# Nanobody design against an ArsR-family regulator

The nanobody studied here covers a surface of a bacterial ArsR-family transcriptional regulator made up of helices, neighboring strands and the loops that join them. Every structure and every effect on binding described below comes from computation, not from measurement.

Target sequence: MAHLDRVFHSLSDGTRRAIIAQLACGPASISDLAQRHHMALPSFMKHIRVLEESEIVVSRKTGRVRMCELRPDALTAAQGWLEQERRIWETRLNQLDAFVETLAAKENTRGHK

Starting nanobody: EVQLVESGGGLVQAGGSLRLSCAASGFTFPIELMTWYRQAPGKEREWVAAILYDGITNYADSVKGRFTISRDNSKNTVYLQMNSLKPEDTAVYYCNVEEEDDDGNVYEYWGQGTQVTVSS

Modelled complex:
Amino acid sequence: MAHLDRVFHSLSDGTRRAIIAQLACGPASISDLAQRHHMALPSFMKHIRVLEESEIVVSRKTGRVRMCELRPDALTAAQGWLEQERRIWETRLNQLDAFVETLAAKENTRGHK
Amino acid sequence: EVQLVESGGGLVQAGGSLRLSCAASGFTFPIELMTWYRQAPGKEREWVAAILYDGITNYADSVKGRFTISRDNSKNTVYLQMNSLKPEDTAVYYCNVEEEDDDGNVYEYWGQGTQVTVSS
């Protein structure tokens, strides 16, 4: 639960979602990522740390350059939770739909003229 | 314990130049981020420029093109070259560093500040 909470917290911010979208196209340096965002480096680095703490992003130093990339399974817990809730909701709507159609069919046959 | 010593402030005529230095000592881990802030009397502290360990920099719009931040990682020292100074640059300038330990915890440290005064 703490991990799932951190993932959703990370996703609740537009800057962090934009960083994720950039990294979906491939690994990128801090410099590449920061250039797309008009904000102070300290503020930008806090966003990166939130993404690292939630395990959505991992960074590595290669020489002097710090490269970021998405973890391959970063959103699995959030996806799983959303998918489970969606399946439950769809099942209940399909059951309701079938019941309502049964009632409408019965009403039509009785309403003969 | 990390200690920060700023220097290089002073009084300068508009259009002049100053170079600030901030020497960091007493830290255990590499200093990833070094930043200059400034605070004019009666105003909130504002960000000026920042530099990462790998040399990546960015600047506040108000100083872009006039100020240059640099660092010497072997001396753990950050510099701010301030050219074409204006009276509105008058402020106490503060050095800020962020130390990141092996567990990823970040510790922030502030210098005492150095006064920059730009007269018209």

Residues are numbered sequentially along each chain, not by an antibody scheme. In the starting model, the binder's Leu33, Thr35, Trp47, Ala50, Leu52 and Asn58 gather around the target's Leu41 and Pro42. Nearby, binder Glu32 forms a salt bridge with target Lys61, and binder Glu98 with target Arg49. Each step modifies the current lead, the best design so far, and is compared with it.

## 1. A50L/Y53W

Relative to the starting design, A50L/Y53W is predicted to strongly disfavor complex formation. In CDR2, the binder's Ala50 lies against target Leu41 and Pro42, while its Tyr53 only grazes target Arg64. The variant has no reliably modelled bound position. Leucine may crowd the space that alanine fits, but the paired swaps cannot be separated.

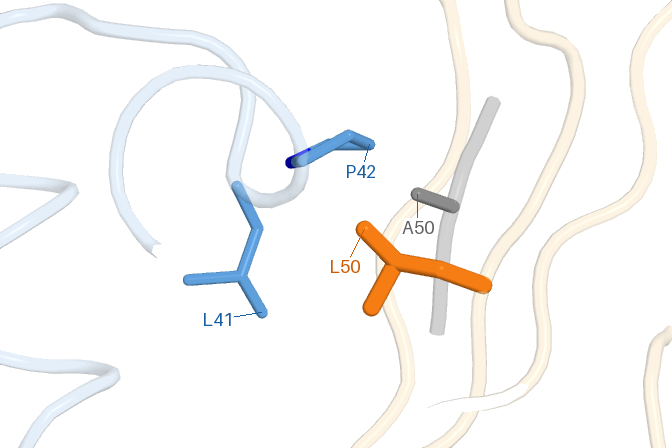
A50L beside target Leu41 and Pro42, with the old side chain in gray, the new one in orange and target residues in blue. Each close-up shows one of several predicted models, with close polar atoms joined by dashes; the text goes by what most predictions agree on, which may be fewer bonds.

## 2. L33I

There is reason to expect that L33I makes binding weaker. The binder's Leu33, in CDR1, touches both Leu41 and Pro42 of the target, whereas isoleucine keeps only Pro42. The two side chains are equally large and nonpolar, so shape probably matters: isoleucine branches closer to the backbone.

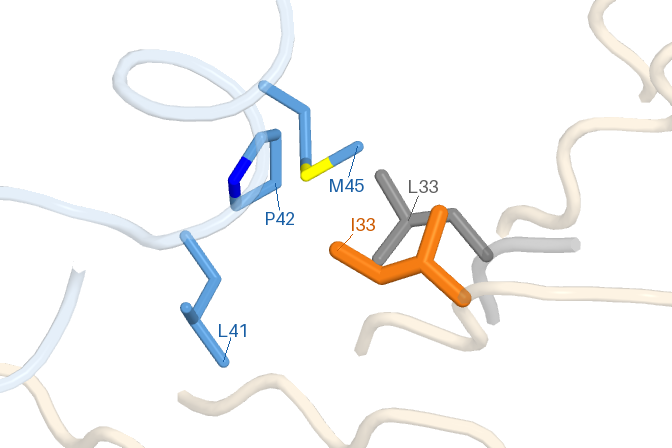
L33I with target Leu41, Pro42 and Met45.

## 3. T35I/V106A

Against the current lead, the T35I/V106A variant loses on predicted affinity. Both binder positions keep their partners, 35 in CDR1 with target Pro42 and 106 in CDR3 with target Arg49. Elsewhere, binder Leu33 trades target Pro42 for Met45, binder Pro30 reaches target Lys61, and binder Leu52 reaches target Ser31. These shifts do not clearly explain the loss or assign it to either swap.

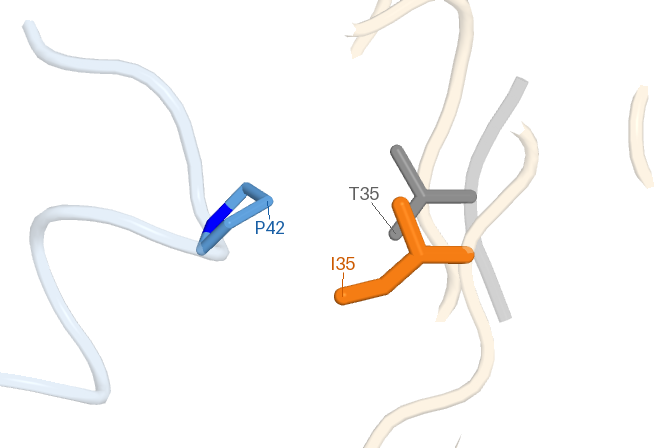
T35I next to target Pro42.

## 4. A50Y

Under A50Y, predicted binding is much worse. A large aromatic ring replaces the binder's methyl group facing target Leu41 and Pro42, and the complex can no longer be modelled with confidence. Because this swap stands alone, it suggests that position 50 has little room to spare.

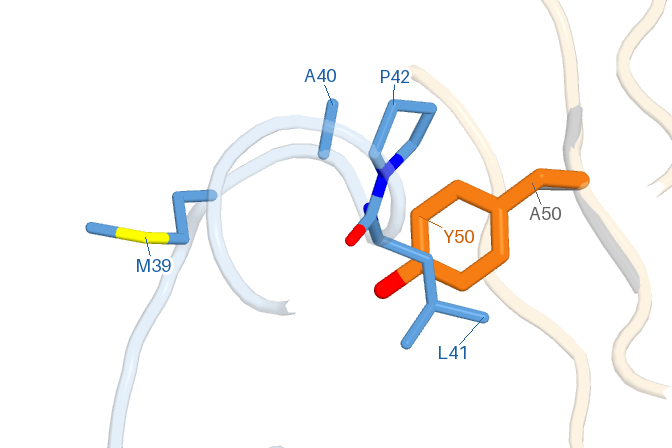
A50Y laid onto the earlier design's pose, with target Met39, Ala40, Leu41 and Pro42.

## 5. L52F/I56P

The binder bearing L52F/I56P is predicted to engage the target less tightly than the current lead does. Both CDR2 positions extend their reach: Phe52 adds target Ile30 and Ser31 to Leu41, and Pro56 adds target Gln35 to Ser31. Binder Trp47 also meets target Leu41.

However, binder Leu33 and Thr35 lose target Pro42, and binder Glu32 gives up its salt bridge with target Lys61 for contact with Arg66, including a hydrogen bond to its backbone. The new contacts apparently do not repay this disturbance.

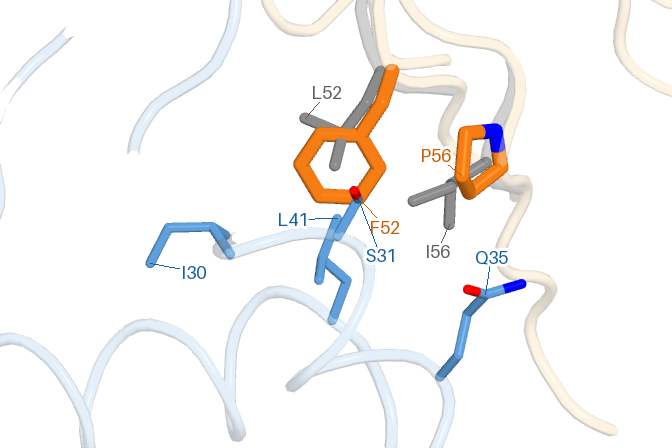
L52F/I56P with target Ile30, Ser31, Gln35 and Leu41, the old binder laid onto the new pose.

## 6. L33A

L33A appears, in the model, to impair binding. Alanine removes most of the binder side chain that covers target Leu41 and Pro42, and the variant's placement becomes uncertain. Together with step 2, this suggests that the site needs both the reach and the shape of leucine.

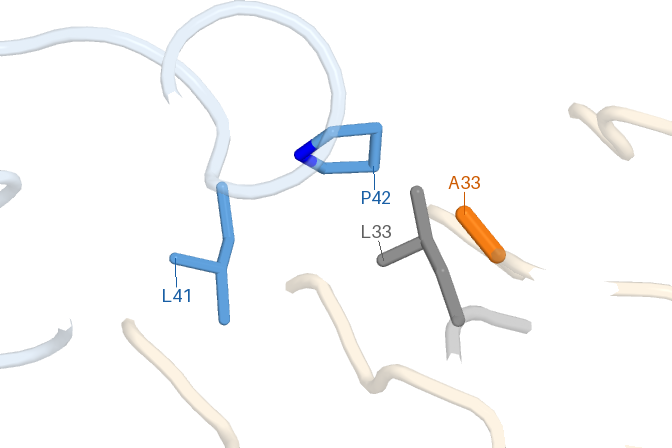
L33A with target Leu41 and Pro42.

## 7. E98T

Relative to the current lead, E98T is predicted to disfavor complex formation. The binder's Glu98, in CDR3, pairs its negative charge with target Arg49. Threonine is shorter and neutral and makes no lasting contact with the target, so the lost salt bridge is the likely cause.

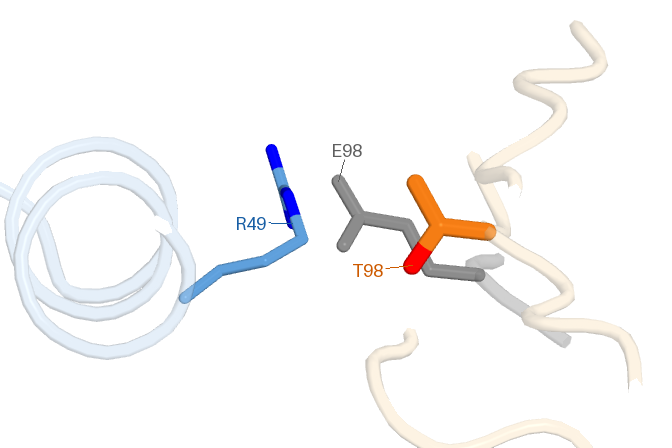
E98T near target Arg49.

## 8. Y53E

There is reason to expect that Y53E makes binding stronger. Where the binder's tyrosine only brushes target Arg64, glutamate rests against it and forms a salt bridge with target Lys61. Binder Glu32, previously paired with that lysine, now pairs with target Arg66. The added acid plausibly lets the binder engage more of this positively charged patch. Y53E is carried forward into the current lead.

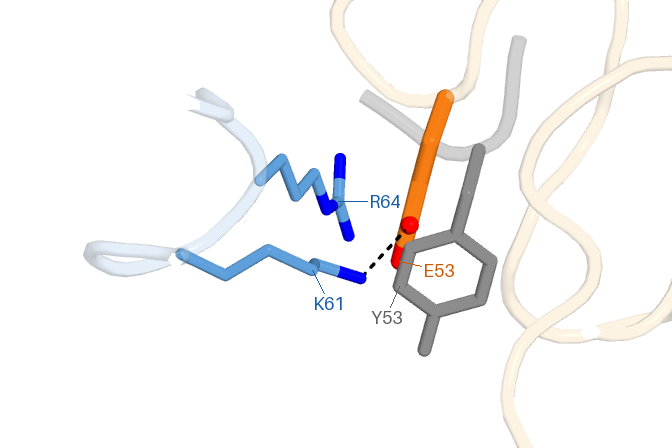
Y53E with target Lys61 and Arg64.

## 9. E98A

Against the current lead, the E98A variant loses heavily on predicted affinity. Alanine cannot replace the salt bridge between binder Glu98 and target Arg49, and no dependable complex emerges. Both neutral replacements thus point to a need for the acid, although the contacts do not explain why alanine costs more than threonine.

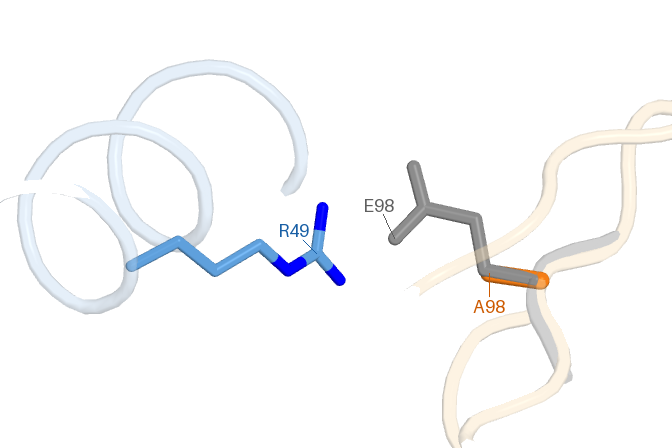
E98A laid onto the earlier design's pose, with target Arg49.

## 10. L33H/E53W

Under L33H/E53W, computed binding is far worse, and the model cannot settle the binder on the target. Polar histidine replaces the binder leucine that covers target Leu41 and Pro42. Tryptophan removes the binder acid that pairs with target Lys61 and touches Arg64. Either change could be damaging, and their shares are unknown.

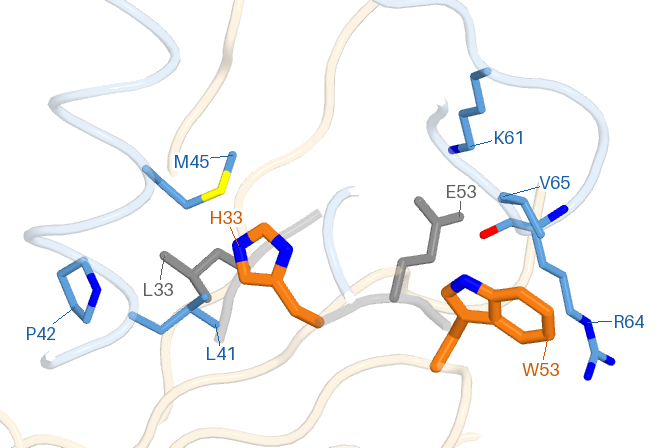
L33H/E53W with target Leu41, Pro42, Met45, Lys61, Arg64 and Val65.

## 11. N58L

The binder bearing N58L is predicted to engage the target much less tightly than the current lead does. Its original Asn58, in CDR2, hydrogen-bonds to the target backbone at Met39 and Leu41 and also leans against Leu41. Leucine is similar in size, but its side chain cannot form hydrogen bonds, and the bound arrangement becomes unreliable. This position seems to need a polar group despite its nonpolar neighbor.

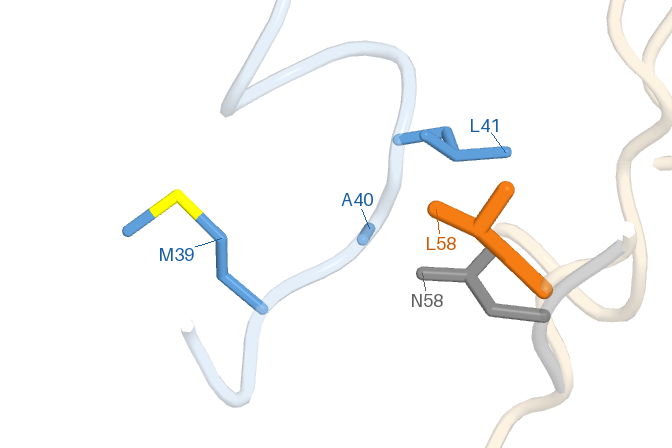
N58L laid onto the earlier design's pose, with target Met39, Ala40 and Leu41.

## 12. E32D/I56Y

E32D/I56Y appears, by computation, to improve binding. The binder's shorter Asp32 keeps the salt bridge with target Arg66, though with less close packing. Its Ile56 touches only target Ser31, whereas Tyr56 spreads across Ser31, Ala34, Gln35 and Leu41 and hydrogen-bonds to the Gln35 backbone. Binder Leu52 also gains target Ile30, and binder Asp54 gains target Val65.

Tyrosine's broad ring and hydroxyl offer a plausible explanation, but neither swap is tested alone. Both are carried forward into the current lead.

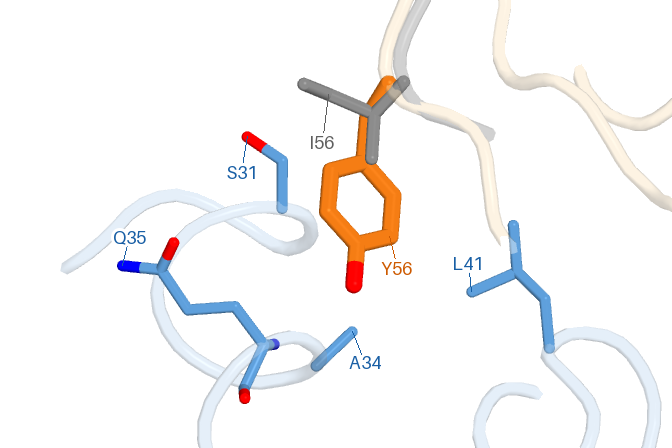
I56Y with target Ser31, Ala34, Gln35 and Leu41.

## 13. A50Q/L52V

Relative to the current lead, A50Q/L52V is predicted to sharply disfavor complex formation. In the lead, binder Ala50 touches target Leu41, and binder Leu52 touches target Ile30 and Leu41. The variant yields no trustworthy placement. Glutamine may bring too much bulk and polarity, valine may fall short of its partners, or both.

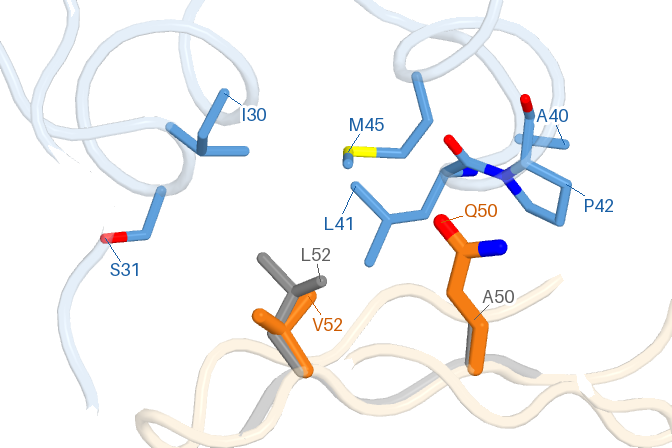
A50Q/L52V laid onto the earlier design's pose, with target Ile30, Ser31, Ala40, Leu41, Pro42 and Met45.

## 14. D54R

There is reason to expect that D54R makes binding much weaker. The binder's Asp54, in CDR2, hydrogen-bonds to target Ser31 and lies against target Arg64 and Val65. Arginine still touches Ser31 and Val65 but leaves Arg64, hydrogen-bonds to target Ser29 instead, and forms a salt bridge with the target's own Asp32.

Meanwhile, binder Glu53 loses its salt bridge with target Lys61, which passes to binder Asp32, and binder Tyr56 loses target Ser31. A long, positive side chain beside the basic patch probably unsettles more than its new bonds supply.

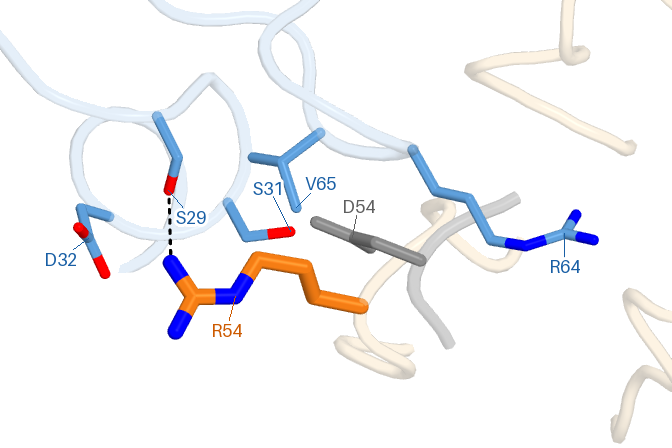
D54R with target Ser29, Ser31, Asp32, Arg64 and Val65.

## 15. L52W

Under L52W, the variant's predicted affinity falls far below the current lead's. The binder's Leu52 fits against target Ile30 and Leu41, but with tryptophan the model finds no convincing way to dock. The large, rigid ring is probably too bulky for this site, consistent with the setback for the pair containing Phe52.

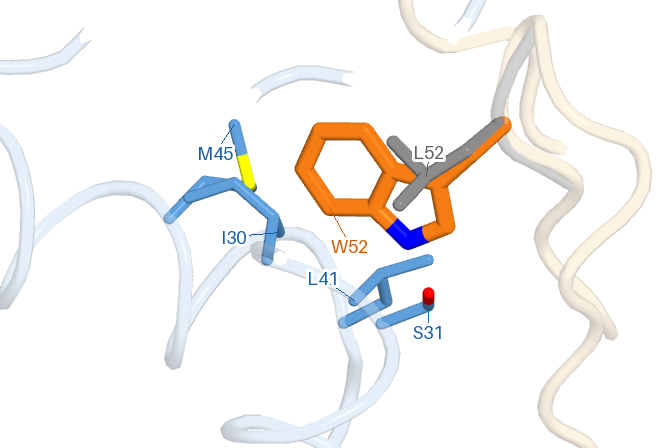
L52W laid onto the earlier design's pose, with target Ile30, Ser31, Leu41 and Met45.

## 16. D54E

Under D54E, predicted binding is essentially unaffected. The binder's longer glutamate keeps the hydrogen bond to target Ser31 and the contact with Arg64, while losing Val65. Taken with step 14, this suggests that keeping an acid matters more than its exact length. The current lead retains Asp54.

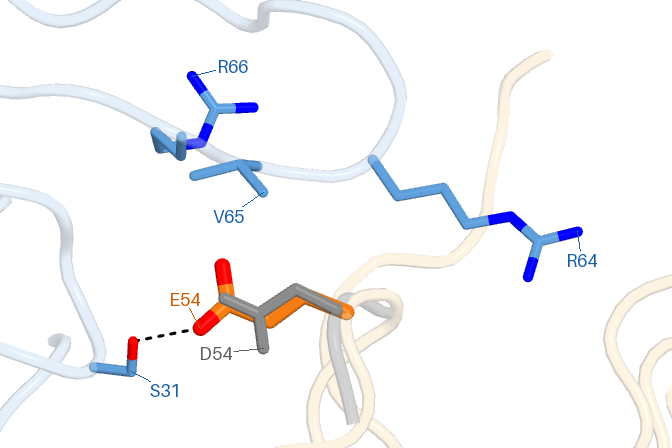
D54E with target Ser31, Arg64, Val65 and Arg66.

## 17. E100R

The binder bearing E100R is predicted to engage the target more tightly than the current lead does. In the lead, CDR3 residue Glu100 forms a salt bridge with target Arg66. Arginine instead forms one with target Glu52, hydrogen-bonds to target Ser59 and lies along Arg66. The binder's framework Asn73 also comes to touch target Arg64.

The new interactions apparently outweigh the lost pairing and the closeness of like charges, perhaps because binder Asp32 already offers Arg66 an acidic partner. E100R is carried forward.

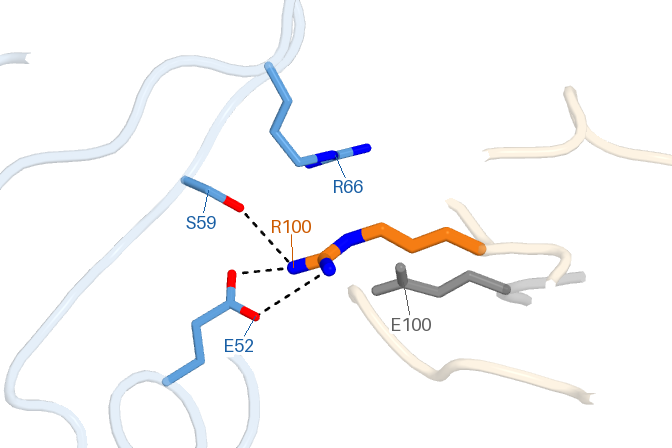
E100R with target Glu52, Ser59 and Arg66.

## The final design

The best design overall carries E32D/Y53E/I56Y/E100R. It is predicted to bind far better than the starting nanobody, and its interface is modelled with confidence.

Final sequence: EVQLVESGGGLVQAGGSLRLSCAASGFTFPIDLMTWYRQAPGKEREWVAAILEDGYTNYADSVKGRFTISRDNSKNTVYLQMNSLKPEDTAVYYCNVEERDDDGNVYEYWGQGTQVTVSS

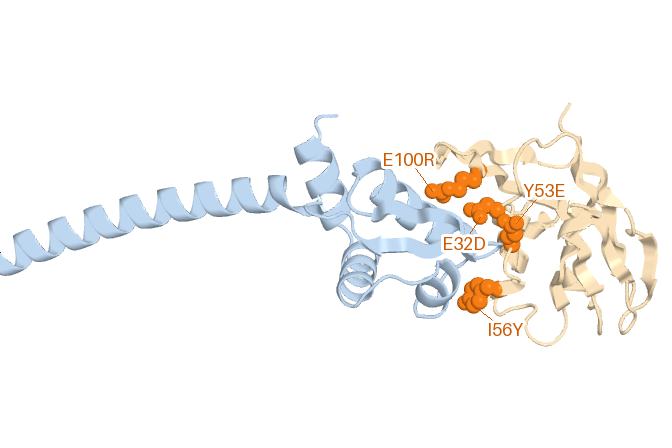
The whole final complex, with the target in pale blue, the binder in pale orange and the side chains that differ from the start as orange spheres.

## What the target wants from a binder

The predictions favor a close fit around target Leu41 and Pro42. On the binder, this means leucine at 33 and 52, a small alanine at 50, and asparagine at 58 to hydrogen-bond with the target backbone. Binder Thr35 and Trp47 complete the cover over Pro42, though neither is varied alone. Tyr56, introduced together with Asp32, extends the interface along the target helix from Ser31 to Gln35.

Around this center, the predictions favor charges matched to individual partners. Binder Glu98 pairs with target Arg49, and binder Glu53 with target Lys61. Either aspartate or glutamate suits binder position 54, near target Ser31 and Arg64. A long, positive side chain suits binder position 100, where it reaches target Glu52 and Ser59.

They disfavor bulky rings at binder positions 50 and 52, a shortened or differently branched side chain at 33, a nonpolar one at 58, arginine at 54 and loss of the acid at 98. Added contacts seem to help little when they displace those already holding the interface together.